The target is a thioredoxin-like fold domain-containing protein from Eubacteriales.

Target sequence: MRKWLCFLLSMISLTACQTIEKPTLHLFYYETCPNCALMETEVYLPAQERYGDRLNYEMHDLDQEDGQQLYASFMGTADKEGQLADVAIQDRQDYYAPLLVLEGYYAIMGYSSYFQEDYLTDIERALNGEDLSPSLQDGRWYFRKDG

Starting binder sequence: VREFSREELREALKELFGRNPELYEEFQRRDSAEQRAILRAEMPALAGASDEQLRRVVVFNRMTFGRKEDLQ

The two are predicted to dock like this:
């Protein structure tokens, strides 16, 4: 009886851990986007050093159909009053970029070096269920399951 | 107010920050709500803009002028 109870508790714990998916940090860019390159250097790459195996990491080229399709999928599922699809100005010819997505948590459009640390720290805040930076509120959308 | 094109916003923001470089630095350091207030106060064309319209301009700035070199 003693050893099986320890096994059973262990199995329950492993099953509970399996329901917690490791999030992916996505960066959407196009090749001639200076702010995209800056966000890669100042946020995306440092996030890999800071968070390591706590996240998966993917970059997506918006000049490729696969990148465009995934971008549209995230933009269509984010939920914010006023809806995310209208972050851009009318008559757009370029892609809306950079877009940083912490899958399952939030998406954030645009980059400013003045808030570098907020971009980085907001990842941990989201993982911990904490409030995110007010500095970046206007470019940020949260994901909801129901919608 | 009417919707502005990306080219119109680019030129307007470039002019605003070009004629007042200290405003560029101050603006970029402010949180989103303060950035909206500055846009409303400093750009007559946006004085009557909704909060949603101002939010789009704040985001546009981060796509376009996220660093000082982008003013040129």
């Amino acid at each position: 009886m003693r050893k099986w109870l320890c096994f059973l508790l262990s199995m329950i714990s492993l099953t509970a851990c399996q329901t917690i998916e490791k999030p992916t940090l996505h960066l959407f860019y196009y090749e001639t986007c200076p702010n995209c390159a800056l966000m890669e250097t100042e946020v995306y790459l440092p996030a890999q050093e800071r968070y390591g195996d706590r996240l998966n990491y993917e970059m997506h080229d918006l000049d490729q159909e696969d990148g465009q399709q995934l971008y549209a999928s995230f933009m269509g599922t984010a939920d914010k009053e006023g809806q995310l699809a209208d972050v851009a100005i009318q008559d757009r010819q370029d892609y809306y970029a950079p877009l940083l997505v912490l899958e399952g948590y939030y998406a954030i459009m645009g980059y400013s070096s003045y808030f570098q640390e907020d971009y980085l720290t907001d990842i941990e805040r989201a993982l911990n269920g904490e409030d995110l930076s007010p500095s970046l509120q206007d470019g940020r959308w949260y994901f909801r399951k129901d919608g | 107010v009417r919707e502005f094109s990306r080219e119109e916003l680019r030129e307007a923001l470039k002019e605003l920050f070009g004629r007042n470089p200290e405003l560029y630095e101050e603006f970029q350091r402010r949180d989103s709500a303060e950035q909206r207030a500055i846009l409303r106060a400093e750009m007559p064309a946006l004085a009557g803009a909704s909060d949603e319209q101002l939010r789009r301009v704040v985001v546009f700035n981060r796509m376009t002028f996220g660093r000082k070199e982008d003013l040129q």

All structures and effects described here are computed predictions, and none has been confirmed by experiment.

What do R6K, R29M and E52N, in the binder's first, second and fourth helices, do together? Computed binding holds level, and the starting design remains the incumbent. Lys6 trades arginine's hydrogen bond to the backbone of target Asp94 for a salt bridge with that residue, and rests against target Tyr96. Met29 meets target Tyr114 as Arg29 did, and position 52 stays peripheral, so the exchange appears roughly even.

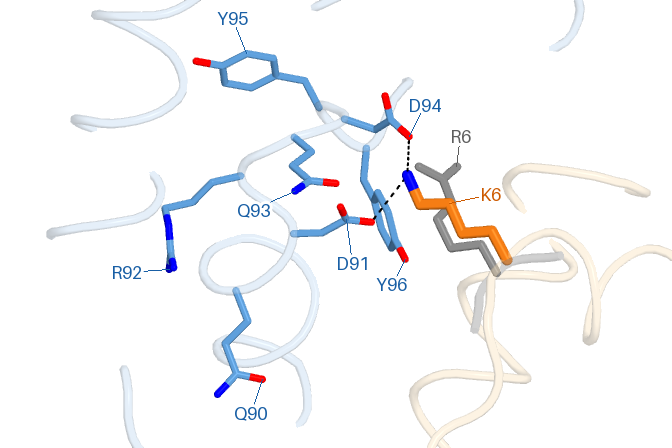
R6K is shown with the old side chain in gray, the new one in orange and target residues, including Asp94 and Tyr96, in blue. Dashes in these pictures mark polar contacts in a single prediction; the text goes by what most predictions agree on, which may be fewer bonds.

How does Y24F, in the second helix, fare? It is expected to enhance affinity, and this design becomes the incumbent. Tyr24 only grazed target Tyr114, whereas Phe24 packs against it, perhaps because the ring settles more easily without a polar hydroxyl. Binder Glu25 now packs there too, binder Gln28 hydrogen-bonds to target Ser112, and the backbones of binder Gly66 and target Ser113 pair up.

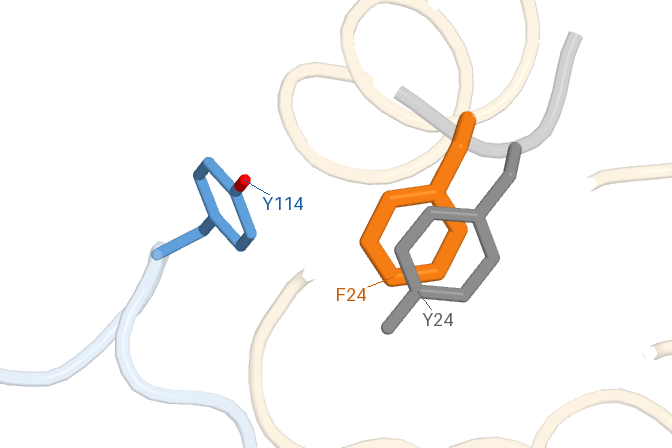
Y24F is shown beside target Tyr114.

Does A37E, in the third helix, make a difference? Computed binding is essentially unchanged, and the substitution is dropped. Neither alanine nor glutamate keeps a contact with the target, so the added charge seems to have no partner.

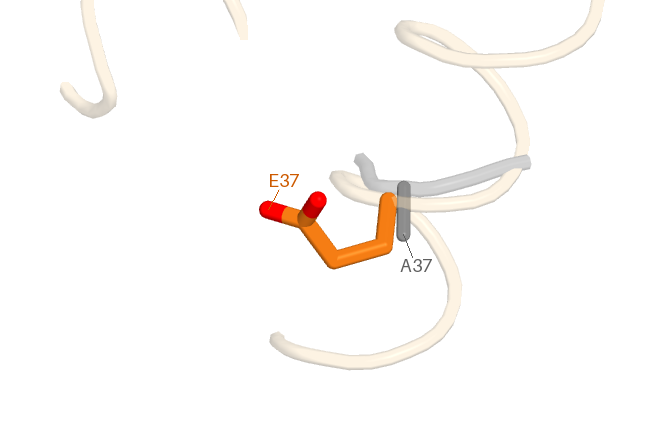
A37E is shown with no target residue near enough to draw.

What happens with R30Y, in the loop after the second helix? Computed binding goes down, and the incumbent stays. Arg30 brushed target Phe115 and Ser135, while Tyr30 brushes only Phe115. The cost may be indirect: binder Gln28 loses its hydrogen bond to target Ser112, and binder Asp31 comes away from target Pro134.

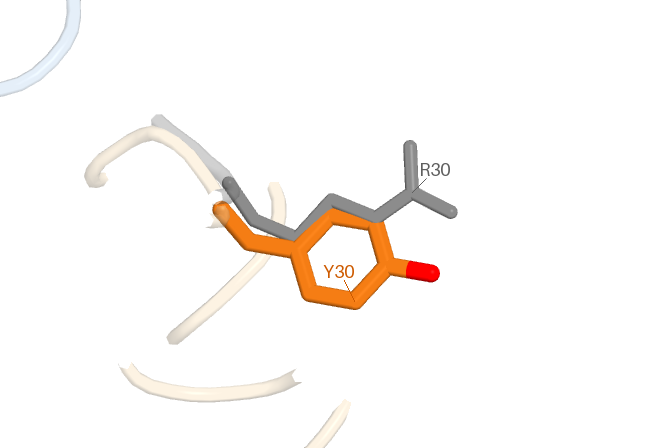
R30Y is shown without target residues, as none lies close enough.

What about combining E11R in the first helix, A45E in a loop and R56S in the fourth helix? Computed binding goes up, and all three are carried forward. Positions 11 and 45 have no lasting target contact before or after. Ser56 gains a faint touch on target Leu84, while binder Asp31 stops packing against target Ser135. These contacts do not explain the gain, and no single substitution can be credited.

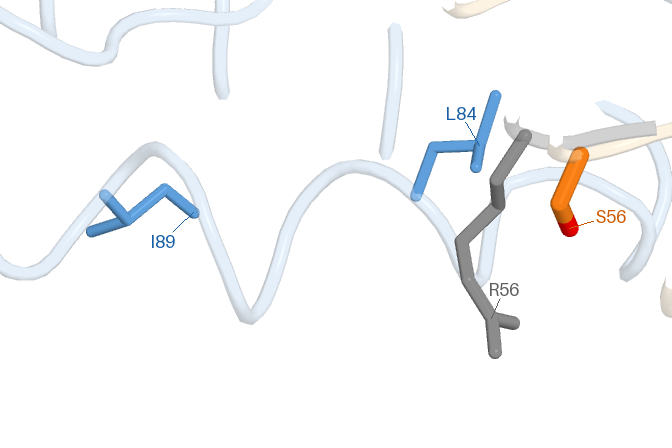
R56S is shown near target Leu84 and Ile89.

How does the interface respond to R62V, in the fourth helix? This substitution is expected to reduce affinity sharply and is set aside. Valine keeps the backbone hydrogen bonds to target Asn35 and Tyr111 and the contact with target Gly110. It loses arginine's packing against target Leu136 and its hydrogen bonds to the target backbone at Ser135 and Asp138, and the binder shifts position. A short, nonpolar side chain cannot donate those bonds, which probably contributes to the loss.

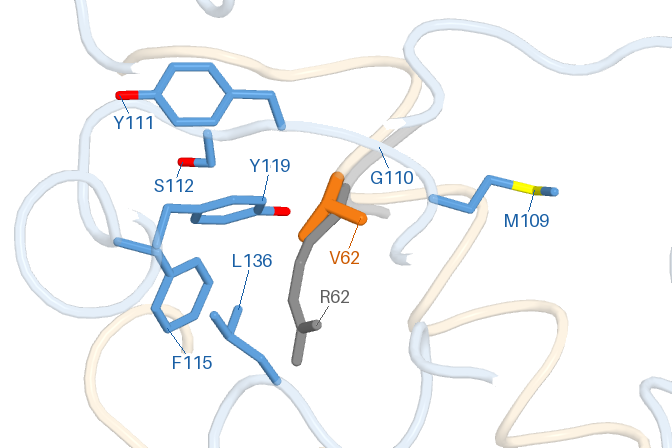
R62V is shown among target residues including Gly110, Tyr111 and Leu136.

And R62N, at the same position? Computed binding goes down, so Arg62 stays. Asparagine keeps and loses the same contacts as valine. Binder Val58 and Val59 also part from target Asp138, and new contacts from binder Glu3 and Phe4 do not make up the difference. Polarity alone seems insufficient without arginine's length or charge.

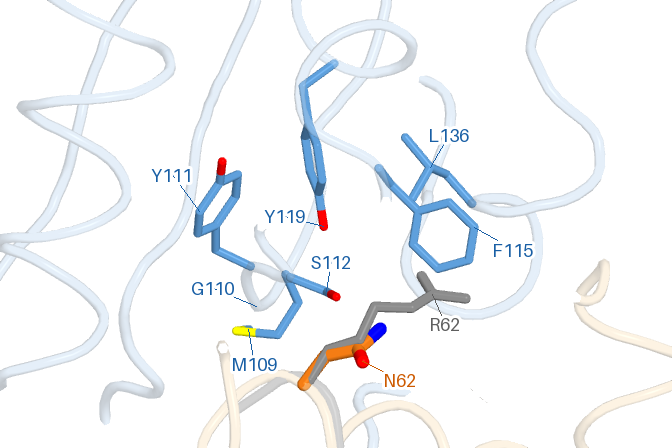
R62N is shown with target Gly110, Tyr111, Leu136 and their neighbors.

What comes of pairing Q28A, in the second helix, with R30Y in the following loop? The pair is expected to enhance affinity, and both join the incumbent. Ala28 gives up glutamine's hydrogen bond to target Ser112 but packs against target Phe115 as well as Tyr114, plausibly because a methyl group fits snugly against these rings. Tyr30 only skims target Ser135. Elsewhere, binder Gln35, Gln53 and Phe60 gain contacts with target Ser135, Val87 and Ile89 respectively, while binder Arg62 loses its bond to Ser135. R30Y alone was unfavorable in an earlier background, but Q28A has not been isolated, so the gain belongs to the pair.

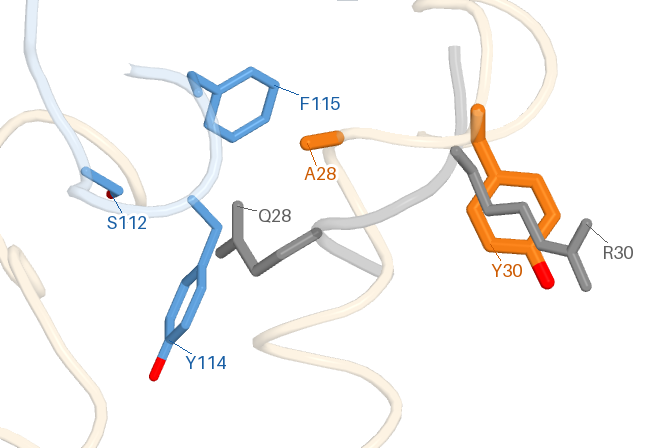
Q28A and R30Y are shown with target Ser112, Tyr114 and Phe115.

Where does R6K in the first helix lead when joined by F24A and E25A in the second? Computed binding goes down steeply, and the incumbent stands. Arg6 had hydrogen-bonded to the backbone of target Asp91, while Phe24 and Glu25 lay against target Tyr114. The new design cannot be placed reliably, so its contacts are unknown. Removing the packing around Tyr114 is a plausible cause, though the three effects cannot be separated.

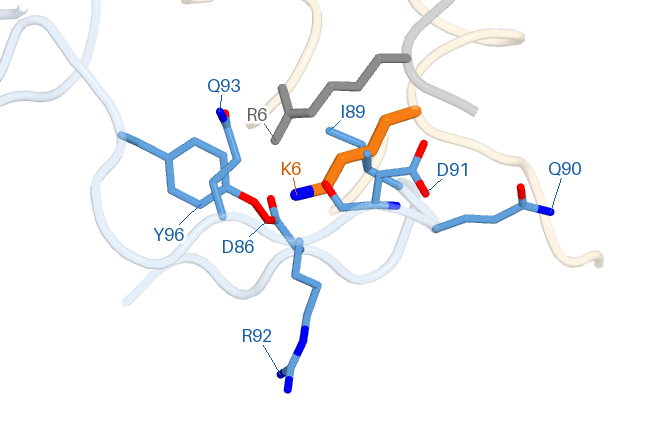
R6K is shown near target Asp91 and Tyr96, with the variant laid onto the earlier design's pose.

What is the effect of G66Y, in the loop after the fourth helix? It is expected to reduce affinity greatly and is not kept. Gly66 shared a backbone hydrogen bond with target Ser113, and with tyrosine no dependable bound arrangement emerges. This close approach may need glycine's small size or flexibility.

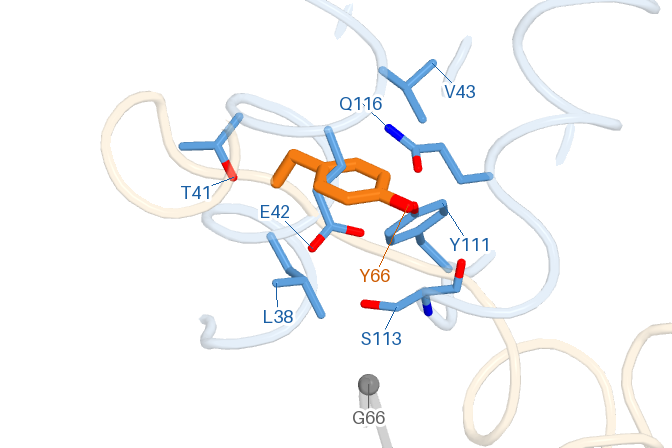
G66Y is overlaid on the earlier design's pose, near target Leu38, Tyr111 and Ser113.

How do F4I near the N-terminus, R62Q in the fourth helix and F65L just beyond it perform? Computed binding goes far down, and none is retained. Ile4 loses the backbone pairing that Phe4 had with target Ala88 and Gln90, and Leu65 loses a backbone hydrogen bond to target Ser112. Gln62 preserves much of arginine's network, including a hydrogen bond to target Tyr119, but misses target Leu136 and the target backbone at Met109 and Asp138. That echoes the other replacements of Arg62, although any of the three substitutions may contribute.

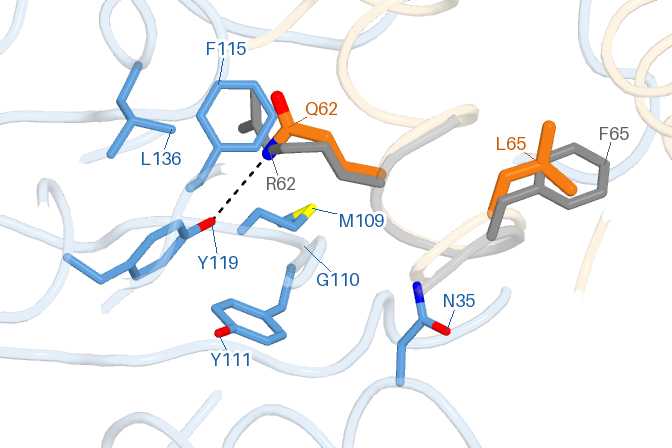
R62Q and F65L are shown with target residues including Asn35, Met109, Tyr119 and Leu136.

What does D31G do, just before the third helix? A large reduction in affinity is expected, so Asp31 stays. Aspartate rested against target Pro134, and the glycine design has no trustworthy placement. Besides removing that contact, glycine may loosen the loop that positions the third helix.

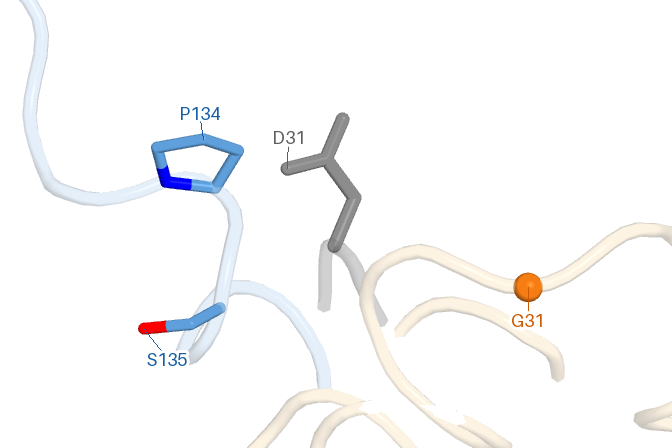
D31G is shown beside target Pro134 and Ser135, with the variant superimposed on the earlier design's pose.

How does R55Y, in the fourth helix, compare with the incumbent? Computed binding goes down by a wide margin, and the design is discarded. Arg55 lay against target Leu84 and formed a salt bridge with target Asp138. In a shifted pose, Tyr55 makes only glancing contact with target Phe115, Ser135 and Leu136, and binder Ser32, Gln53 and Ser56 lose contacts too. A neutral ring seems a poor substitute for a flexible, positive side chain beside that aspartate.

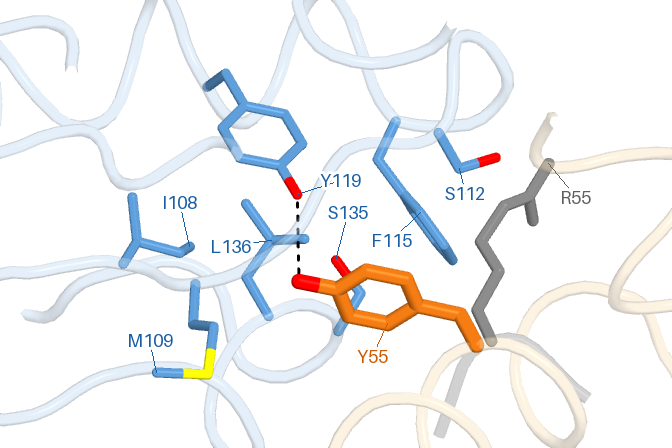
R55Y is shown near target Phe115, Ser135 and Leu136, with the old binder laid onto the new pose.

What follows from E3I, in the N-terminal loop? Expected affinity stays about the same, and Glu3 is retained. Glutamate lay along target Val87, Ala88 and Gln90, while isoleucine covers Ala88, Ile89 and Gln90. Binder Arg6 adds a backbone hydrogen bond to target Asp91. Similar packing from such different side chains suggests that the charge at position 3 matters little.

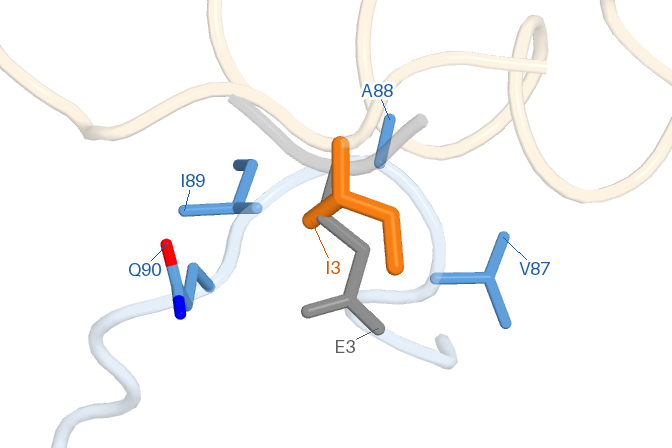
E3I is shown alongside target Val87, Ala88, Ile89 and Gln90.

What results from E3Y and G66L in the terminal loops, together with E25H in the second helix? The combination is expected to reduce affinity severely, leaving the incumbent in place. Tyr3 loses glutamate's packing along target Val87, Ala88 and Gln90. His25 leaves target Tyr114 and merely grazes target Pro34 and Leu38, while Leu66 trades the backbone bond to target Ser113 for light contact with target Thr32, Cys33 and Pro34. This fits a need for glycine at position 66 without establishing it as the cause.

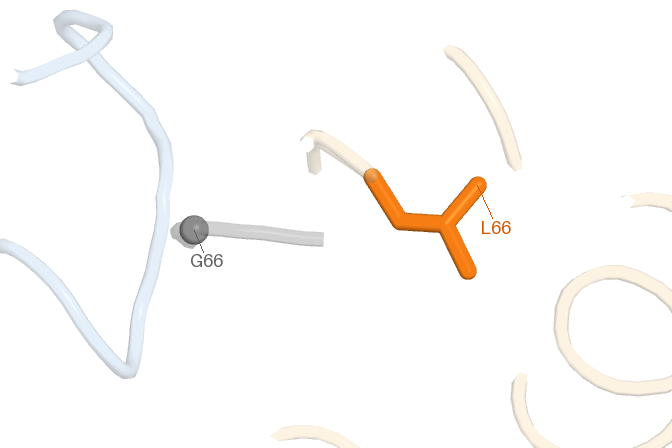
G66L is shown with the old binder laid onto the new pose and no target residue close enough to draw.

What does S32A, at the start of the third helix, change? Computed binding scarcely moves, and Ser32 is kept. Alanine preserves the backbone pairing with target Pro134 but loses the hydroxyl's hydrogen bonds to the target backbone at Pro134, Ser135, Gln137 and Asp138, along with packing against Asp138. The contacts do not explain this tolerance, though such bonds may only repay the cost of taking a hydroxyl out of water.

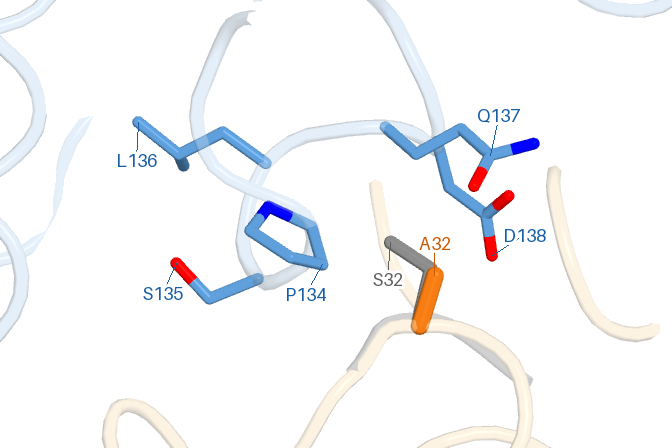
S32A is shown beside the target stretch from Pro134 to Asp138.

The best design overall carries E11R, Y24F, Q28A, R30Y, A45E and R56S. Its computed binding is far above that of the starting design, and its interface is predicted with confidence.

Final binder sequence: VREFSREELRRALKELFGRNPELFEEFARYDSAEQRAILRAEMPELAGASDEQLRSVVVFNRMTFGRKEDLQ

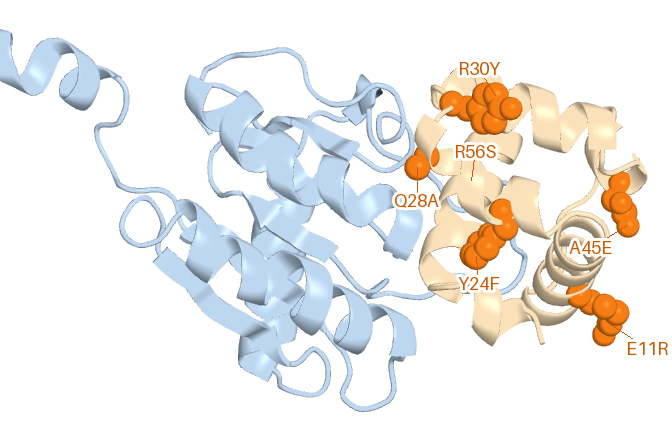
The whole final complex is shown with the target in pale blue, the binder in pale orange and the side chains that differ from the start as orange spheres.

Against this target, the predictions favor long, positively charged side chains near target Asp138. Binder Arg36 and Arg55 form salt bridges with it, while binder Arg62 reaches its backbone and lies against target Leu136. They also favor nonpolar packing against target Tyr114 and Phe115, supplied by binder Phe24, Phe27 and Ala28, although only Phe24 is supported by a single substitution. Binder Val59 and Met63 cover target Met109, and backbone hydrogen bonds hold both ends of the binder, from Phe4 to target Ala88 and Gln90 and from Gly66 to target Ser113.

The binder appears to tolerate isoleucine at position 3, alanine at 32 and glutamate at 37. The predictions argue against replacing Arg55 with an aromatic ring, shortening Arg62, putting glycine at position 31 or adding bulk at position 66. Less certainly, because other substitutions came with them, they also discourage trimming Phe24 and Glu25 to alanine.